# Side-chain substitutions in a minibinder against SoxR

SoxR is a bacterial redox-sensitive transcriptional activator of the MerR family.

Target sequence: MPAHELTIGQVASRTGLSVSAIRYYEKEGLVFAHRNAGGQRRFPRSALRRLSFVIAAQKFGFTIARIRDVLSELPEDEAPSAKAWHAVALEFRADLDRKIAALEALRDNLEGCIGCGCLSMKNCKIYNRDDEAAREGPGPRVLRGI

The site is mostly helical and includes aromatic residues (Phe53, Phe60, Trp85, Phe92) and arginines (Arg14, Arg45, Arg49).

The 66-residue binder starts as: DDEEFSFAEFARELLEDFRRAARNGRSFSTNDLAQFLAFAIKGLFGPYNDELDEIMAEMIKEFQRQ

Predicted complex (target, then binder):
Amino acid sequence: MPAHELTIGQVASRTGLSVSAIRYYEKEGLVFAHRNAGGQRRFPRSALRRLSFVIAAQKFGFTIARIRDVLSELPEDEAPSAKAWHAVALEFRADLDRKIAALEALRDNLEGCIGCGCLSMKNCKIYNRDDEAAREGPGPRVLRGI
Amino acid sequence: DDEEFSFAEFARELLEDFRRAARNGRSFSTNDLAQFLAFAIKGLFGPYNDELDEIMAEMIKEFQRQ
């Protein structure tokens, strides 16, 4: 089947995204357009697939930079190999596992704080984890990276 | 391969779930979002077809309404 190209207006109409949002995603390297002889943007149909991934991943707290890194491992103009897909899936799963663990830690420590009624930040286990973190490797780990 | 047919059926059911949530005035659940992400990842590797393209566009549109 021949590829179907879309104008930026057609992408916006079909997805409900604003033209400015689509231009932003293109500028950030998340979707790809080529230019015709008149300099007009033409999006391949794969742009809809890439946009779906971008939008979904952002809802799970992935940064634009991380999403770009994931997508950069995939060919823009051809189907990725099974090996390339497997590598991307493993990295993505590792990212998700890390986020899940951080969120579970936050939830569990907040439940302790809520249960005790503690208002002191000096005594809060979430705030004062430096001695445990120092024993296990890298410097202080703060949950703000979620 | 039968995986493409099964993928299209999964996509149609997911879109229906999204539309049901919107009709009921509900936010999309974490499970709905995870299914959307799984659909989006699988779509990166599938060949194009017109039905899947429309489903992808409709799901983005429903997602933007929240």

All structures and effects on binding described here come from computation, not experiment. Each mutant is made from, and compared with, the best design so far. Substituted positions always belong to the binder.

## Leu37Ile and Ile60Met

Leu37 lies in helix 2 and Ile60 in helix 3. Their contacts are unknown because the starting design cannot be placed reliably on SoxR. These conservative substitutions are predicted to impair binding. The mutant's placement is also uncertain, so no contact explains the loss.

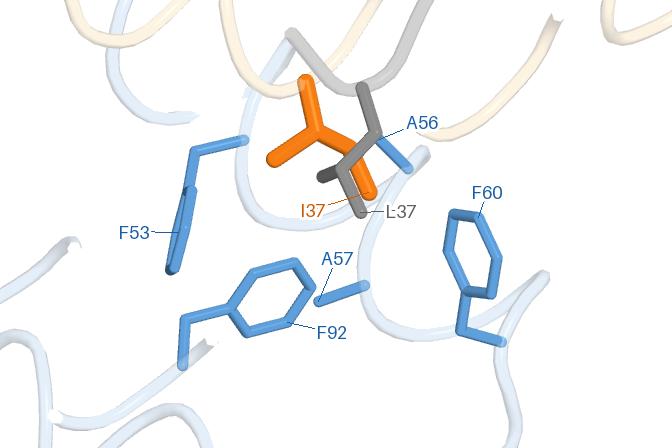
Leu37Ile, with the old side chain gray, the new one orange, and target residues including Phe53, Phe60 and Phe92 blue. Only one of the repeated predictions is pictured each time, with dashes for its possible hydrogen bonds; the text goes by what most predictions agree on, which may be fewer bonds.

## Phe36Leu, Leu44Arg and Phe45Met

Two rings are removed from helix 2 and a charge is added, at positions without known contacts. Computed binding goes down, and the starting design stays. Lost hydrophobic surface may matter, but no dependable structure supports this.

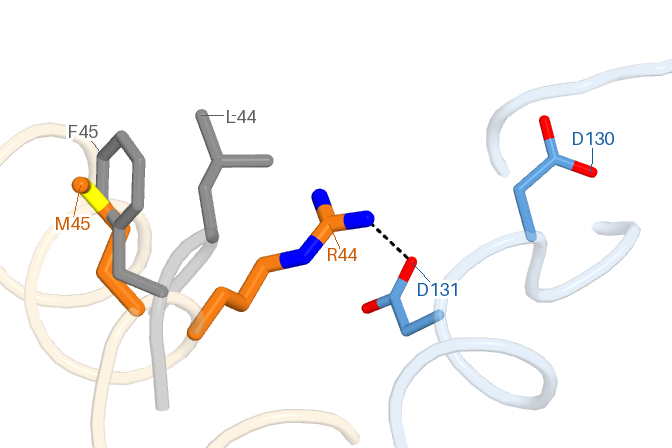
Leu44Arg and Phe45Met, with target Asp130 and Asp131.

## Leu33Val, Ile41Phe, Gly43Ala and Tyr48Glu

Three helix 2 residues and loop residue Tyr48 change, again without known partners. Predicted binding is improved, and all four substitutions are carried forward.

A defined interface now appears. Phe41 nestles among target Phe53, Trp85, Val88, Ala89 and Phe92, while Val33 meets target Lys59 and Phe60. Hydrogen bonds link the Ala43 backbone to target Arg49, and Glu48 to target His4. A phenyl ring plausibly suits the aromatic pocket, although its contribution is not isolated.

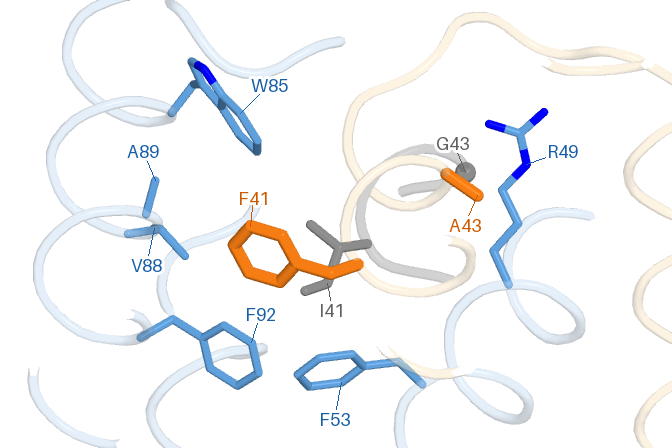
Ile41Phe and Gly43Ala, with target Arg49, Phe53, Trp85 and Phe92.

## Ala43Leu, Leu44Pro, Glu54Gln and Lys61Asn

Beside Ala43 and its hydrogen bond, Leu44 rests against target Arg49, Arg50, Phe53, Leu71 and Leu74. In helix 3, Glu54 grazes target Arg14, and Lys61 shares a backbone hydrogen bond with target Thr15. The substitutions are predicted to destabilize the complex greatly. No reliable arrangement remains, perhaps because proline distorts helix 2 and removes a well-packed leucine.

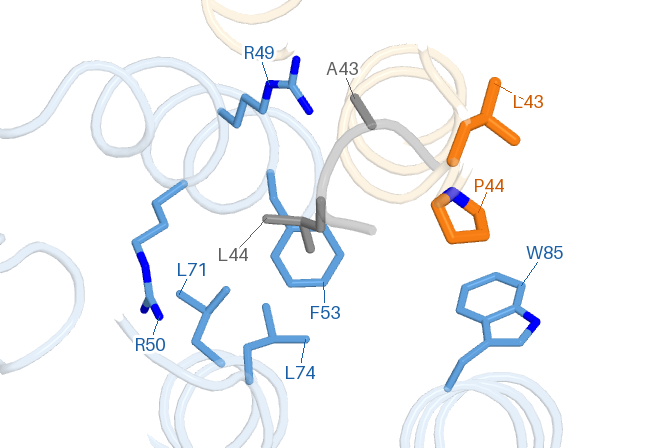
Leu44Pro and Ala43Leu, with target Arg49, Phe53, Leu71 and Leu74.

## Val33Ala, Leu37Glu and Asp50Glu

Val33 touches target Lys59 and Phe60, and Leu37 covers target Phe53, Ala56, Ala57, Phe60 and Phe92. Asp50, in helix 3, forms a salt bridge with target Arg45. Computed binding drops sharply, leaving the new contacts undefined. Burying a carboxylate at position 37 is a likely cost.

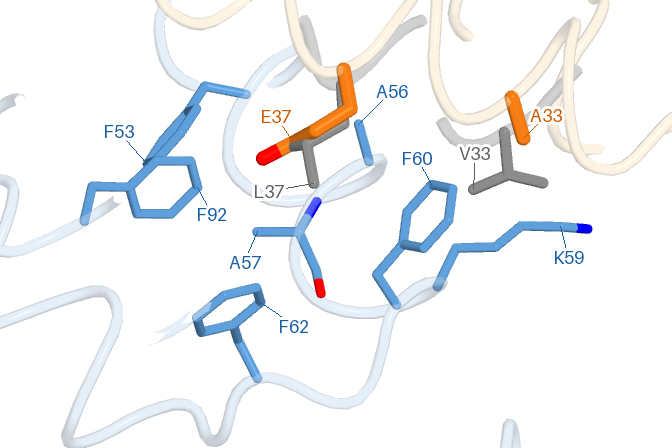
Leu37Glu and Val33Ala, with target Phe53, Lys59, Phe60 and Phe92.

## Phe45Tyr, Leu52Phe and Glu54Asn

Phe45 contacts target Leu74, Pro80, Trp85 and Val88. In helix 3, Leu52 has no steady partner and Glu54 only brushes target Arg14. Predicted binding is much reduced. The added hydroxyl may fit poorly in nonpolar surroundings, but the model is too uncertain to tell.

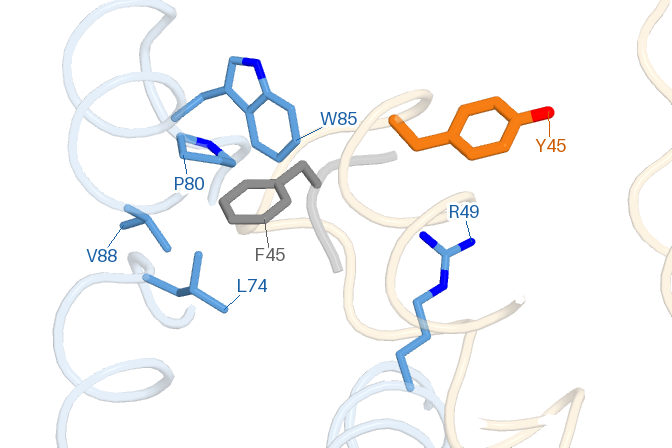
Phe45Tyr, with target Leu74, Pro80, Trp85 and Val88.

## Ala34Lys, Leu37Met, Phe41Tyr and Phe45Trp

Ala34 touches target Phe60, and the other three residues extend helix 2's hydrophobic face toward target Trp85. This combination is predicted to impair binding, and its contacts cannot be assigned. Extra bulk and polarity probably disturb the packing.

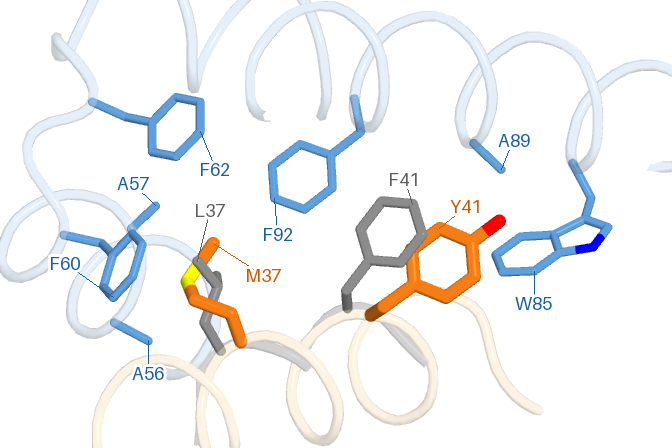
Leu37Met and Phe41Tyr, with target Phe60, Trp85 and Phe92.

## Ala40Ser and Lys61Arg

Ala40, in helix 2, lies against target Ser52 and Phe53, and Lys61 against target Thr15. Computed binding goes up, making this the best design so far.

Ser40 keeps the same neighbors. Arg61 retains the backbone bond to target Thr15 and adds a hydrogen bond to the backbone of target Ser13, a possible source of the gain. Binder Leu52 replaces Met56 against target Arg49.

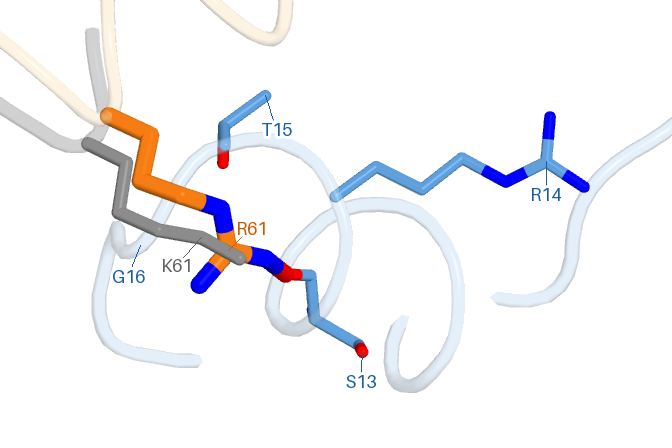
Lys61Arg, with target Ser13, Arg14, Thr15 and Gly16.

## Asp50Ala and Ile60Arg

Asp50 pairs with target Arg45, while Ile60 sits among target Thr15, Leu17, Leu51 and Ser52. The pair is predicted to impair binding severely, and no trustworthy interface emerges. Deleting a salt bridge and charging a largely nonpolar contact could both contribute.

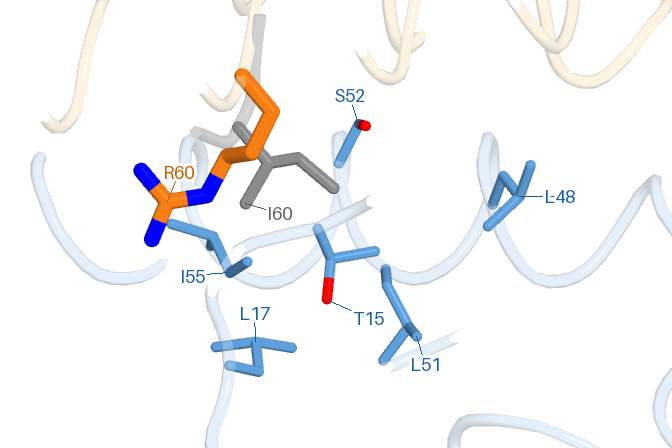
Ile60Arg, with target Thr15, Leu17, Leu51 and Ser52.

## Phe45Ser, Phe63Ala and Arg65Ala

Phe45 now touches target Leu74 and Pro80. Late in helix 3, Phe63 meets target Lys59 and Arg65 has no lasting contact. Predicted binding is improved, and the substitutions are kept.

Ser45 lies against target Ala79 and Pro80, Ala63 adds a backbone hydrogen bond to target Lys59, and binder Ile60 reaches target Ile55. Smaller side chains may let the helices settle more closely.

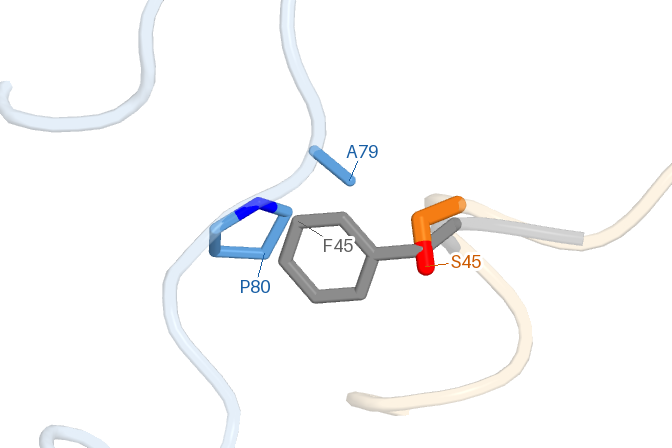
Phe45Ser, with target Ala79 and Pro80.

## Ser45Ile and Leu52Lys

Ser45 adjoins target Ala79 and Pro80, and Leu52 leans on target Arg49. Computed binding falls steeply, with no clear placement. Lysine may repel the arginine, and branched isoleucine may crowd the target loop.

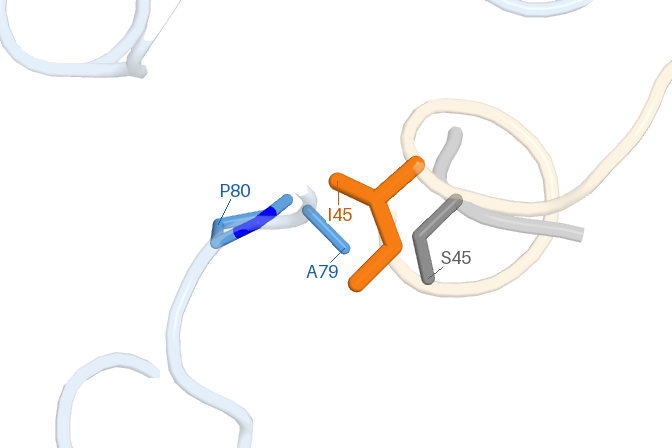
Ser45Ile, with target Ala79 and Pro80.

## Gly46Met and Glu54Tyr

Loop residue Gly46 hydrogen-bonds through its backbone to target Arg49, and Glu54 now forms a salt bridge with target Arg14. The substitutions are predicted to stabilize the complex and are retained.

Met46 preserves the backbone bond, whereas Tyr54 has no steady partner. Binder Ser40 takes over from Met56 in hydrogen-bonding to target Ser52, and Met56 returns to target Arg49. These exchanges do not clearly explain the gain.

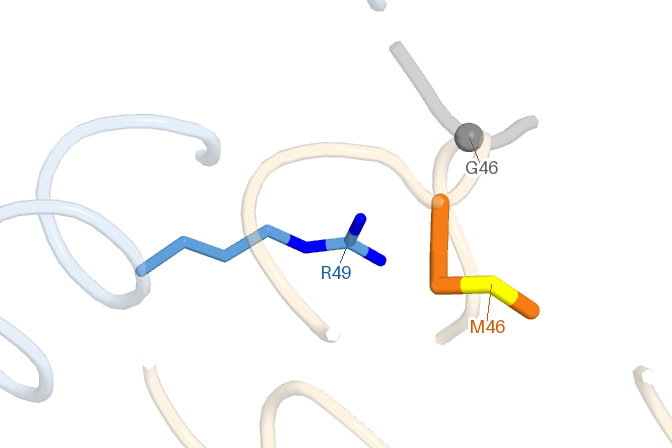
Gly46Met, with target Arg49.

## Phe41Leu and Ala57Asp

Phe41 fills the aromatic pocket, and Ala57, in helix 3, touches target Arg14. Predicted binding is greatly reduced.

The binder shifts. Leu41 keeps target Phe53 and Phe92 but trades Trp85, Val88 and Ala89 for Val70 and Leu74. Asp57 merely skims target Ser52. Leucine may be too small to anchor the helix, though aspartate could also drive the movement.

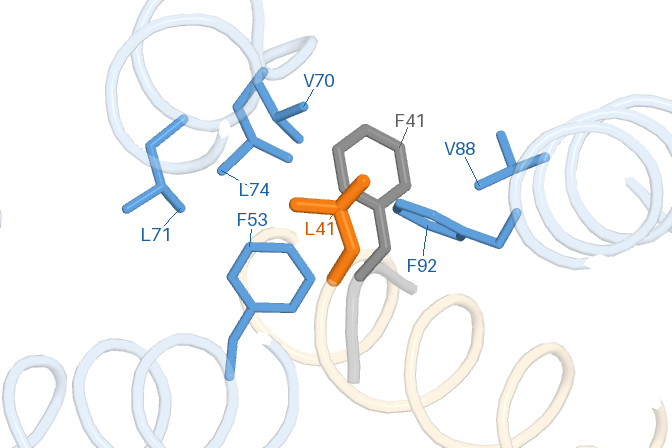
Phe41Leu, with target Phe53, Val70, Leu74 and Phe92.

## Asn49Tyr, Asp53Phe and Met56Tyr

Loop residue Asn49 lightly contacts target Arg45 and Arg49, both of which form salt bridges with Asp53 in binder helix 3. Met56 touches target Arg49 and Ser52. Computed binding goes down markedly, and the interface becomes uncertain. The rings remove charge pairing and probably crowd this region.

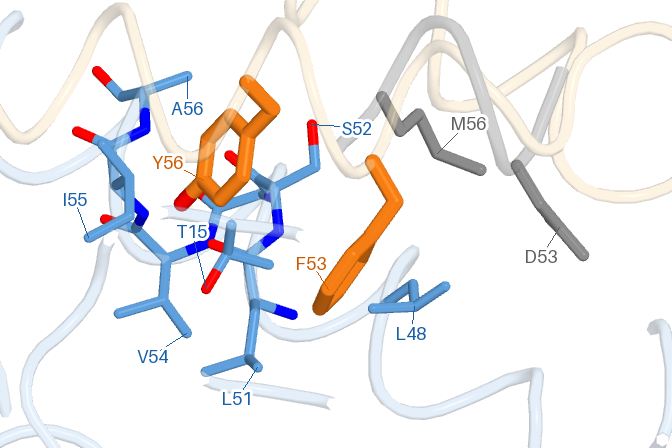
Met56Tyr and Asp53Phe, with target Leu48, Leu51 and Ser52.

## Leu37Arg, Phe41Trp and Ala63Met

Leu37 and Phe41 share target Phe53 and Phe92, while Ala63 contacts target Lys59. The substitutions are predicted to destabilize the complex strongly. New contacts are unresolved, but a buried charge and an oversized ring are plausible causes.

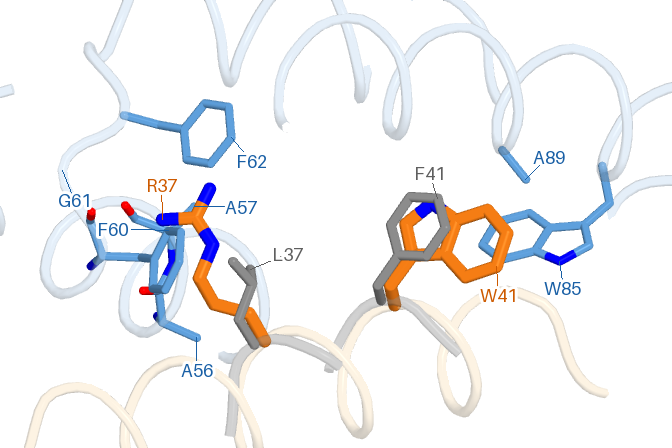
Phe41Trp and Leu37Arg, with target Ala56, Phe60 and Trp85.

## Lys42Glu, Tyr54Asp and Gln64Leu

Lys42, in helix 2, grazes target Trp85. In helix 3, Tyr54 lacks a partner and Gln64 meets target Leu17. Computed binding goes up, and the mutant is adopted.

Glu42 remains peripheral, Asp54 forms salt bridges with target Arg14 and Arg45, and Leu64 covers target Gly16 and Leu17. Although binder Asp53 loses its bridge to target Arg45, better charge matching and added nonpolar contact probably outweigh this.

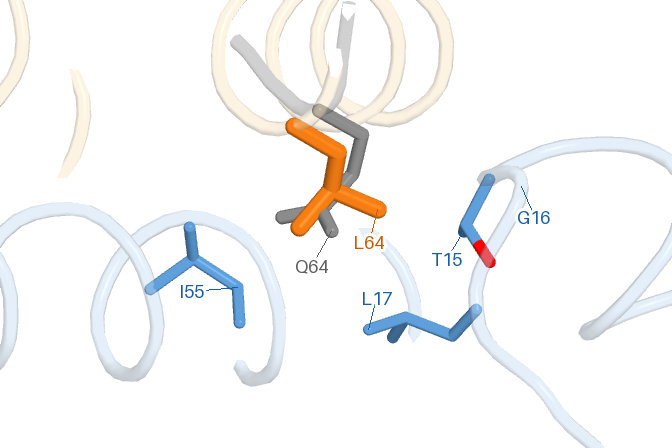
Gln64Leu, with target Thr15, Gly16, Leu17 and Ile55.

## The final design and what SoxR favors

The last mutant is the best overall, with predicted binding far better than at the start.

Final sequence: DDEEFSFAEFARELLEDFRRAARNGRSFSTNDVAQFLAFSFEALSMPENDELDDIMAEMIREALAQ

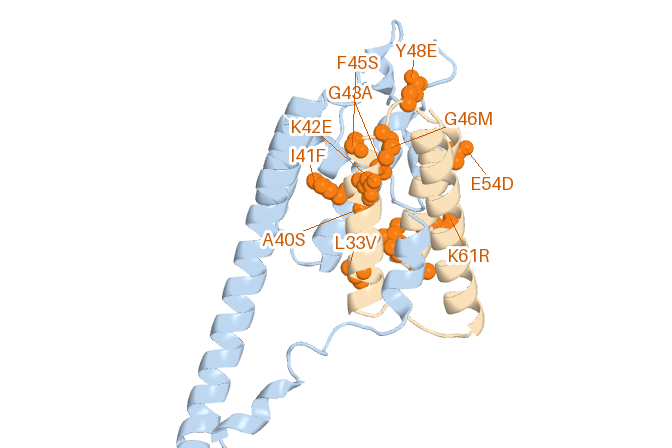
The final complex, with the target pale blue, the binder pale orange, and side chains that differ from the start as orange spheres.

Because substitutions always come in groups, preferences at single positions are inferences. On binder helix 2, the predictions favor a closely fitted hydrophobic face: Val33 and Leu37 against target Phe60, Phe41 in the aromatic pocket, and Leu44 beside target Leu71 and Leu74. Small residues suit binder positions 40, 43 and 45, and the backbone at 43, 46 and 47 hydrogen-bonds to target Arg49.

On helix 3, they favor aspartates at 50, 53 and 54 facing the target's arginines, nonpolar Met56, Ile60 and Leu64, alanines at 57 and 63, and Arg61 reaching the target backbone. They disfavor charge at binder positions 37, 44 and 60, proline within helix 2, replacement of Phe41, and aromatic bulk at 53 and 56.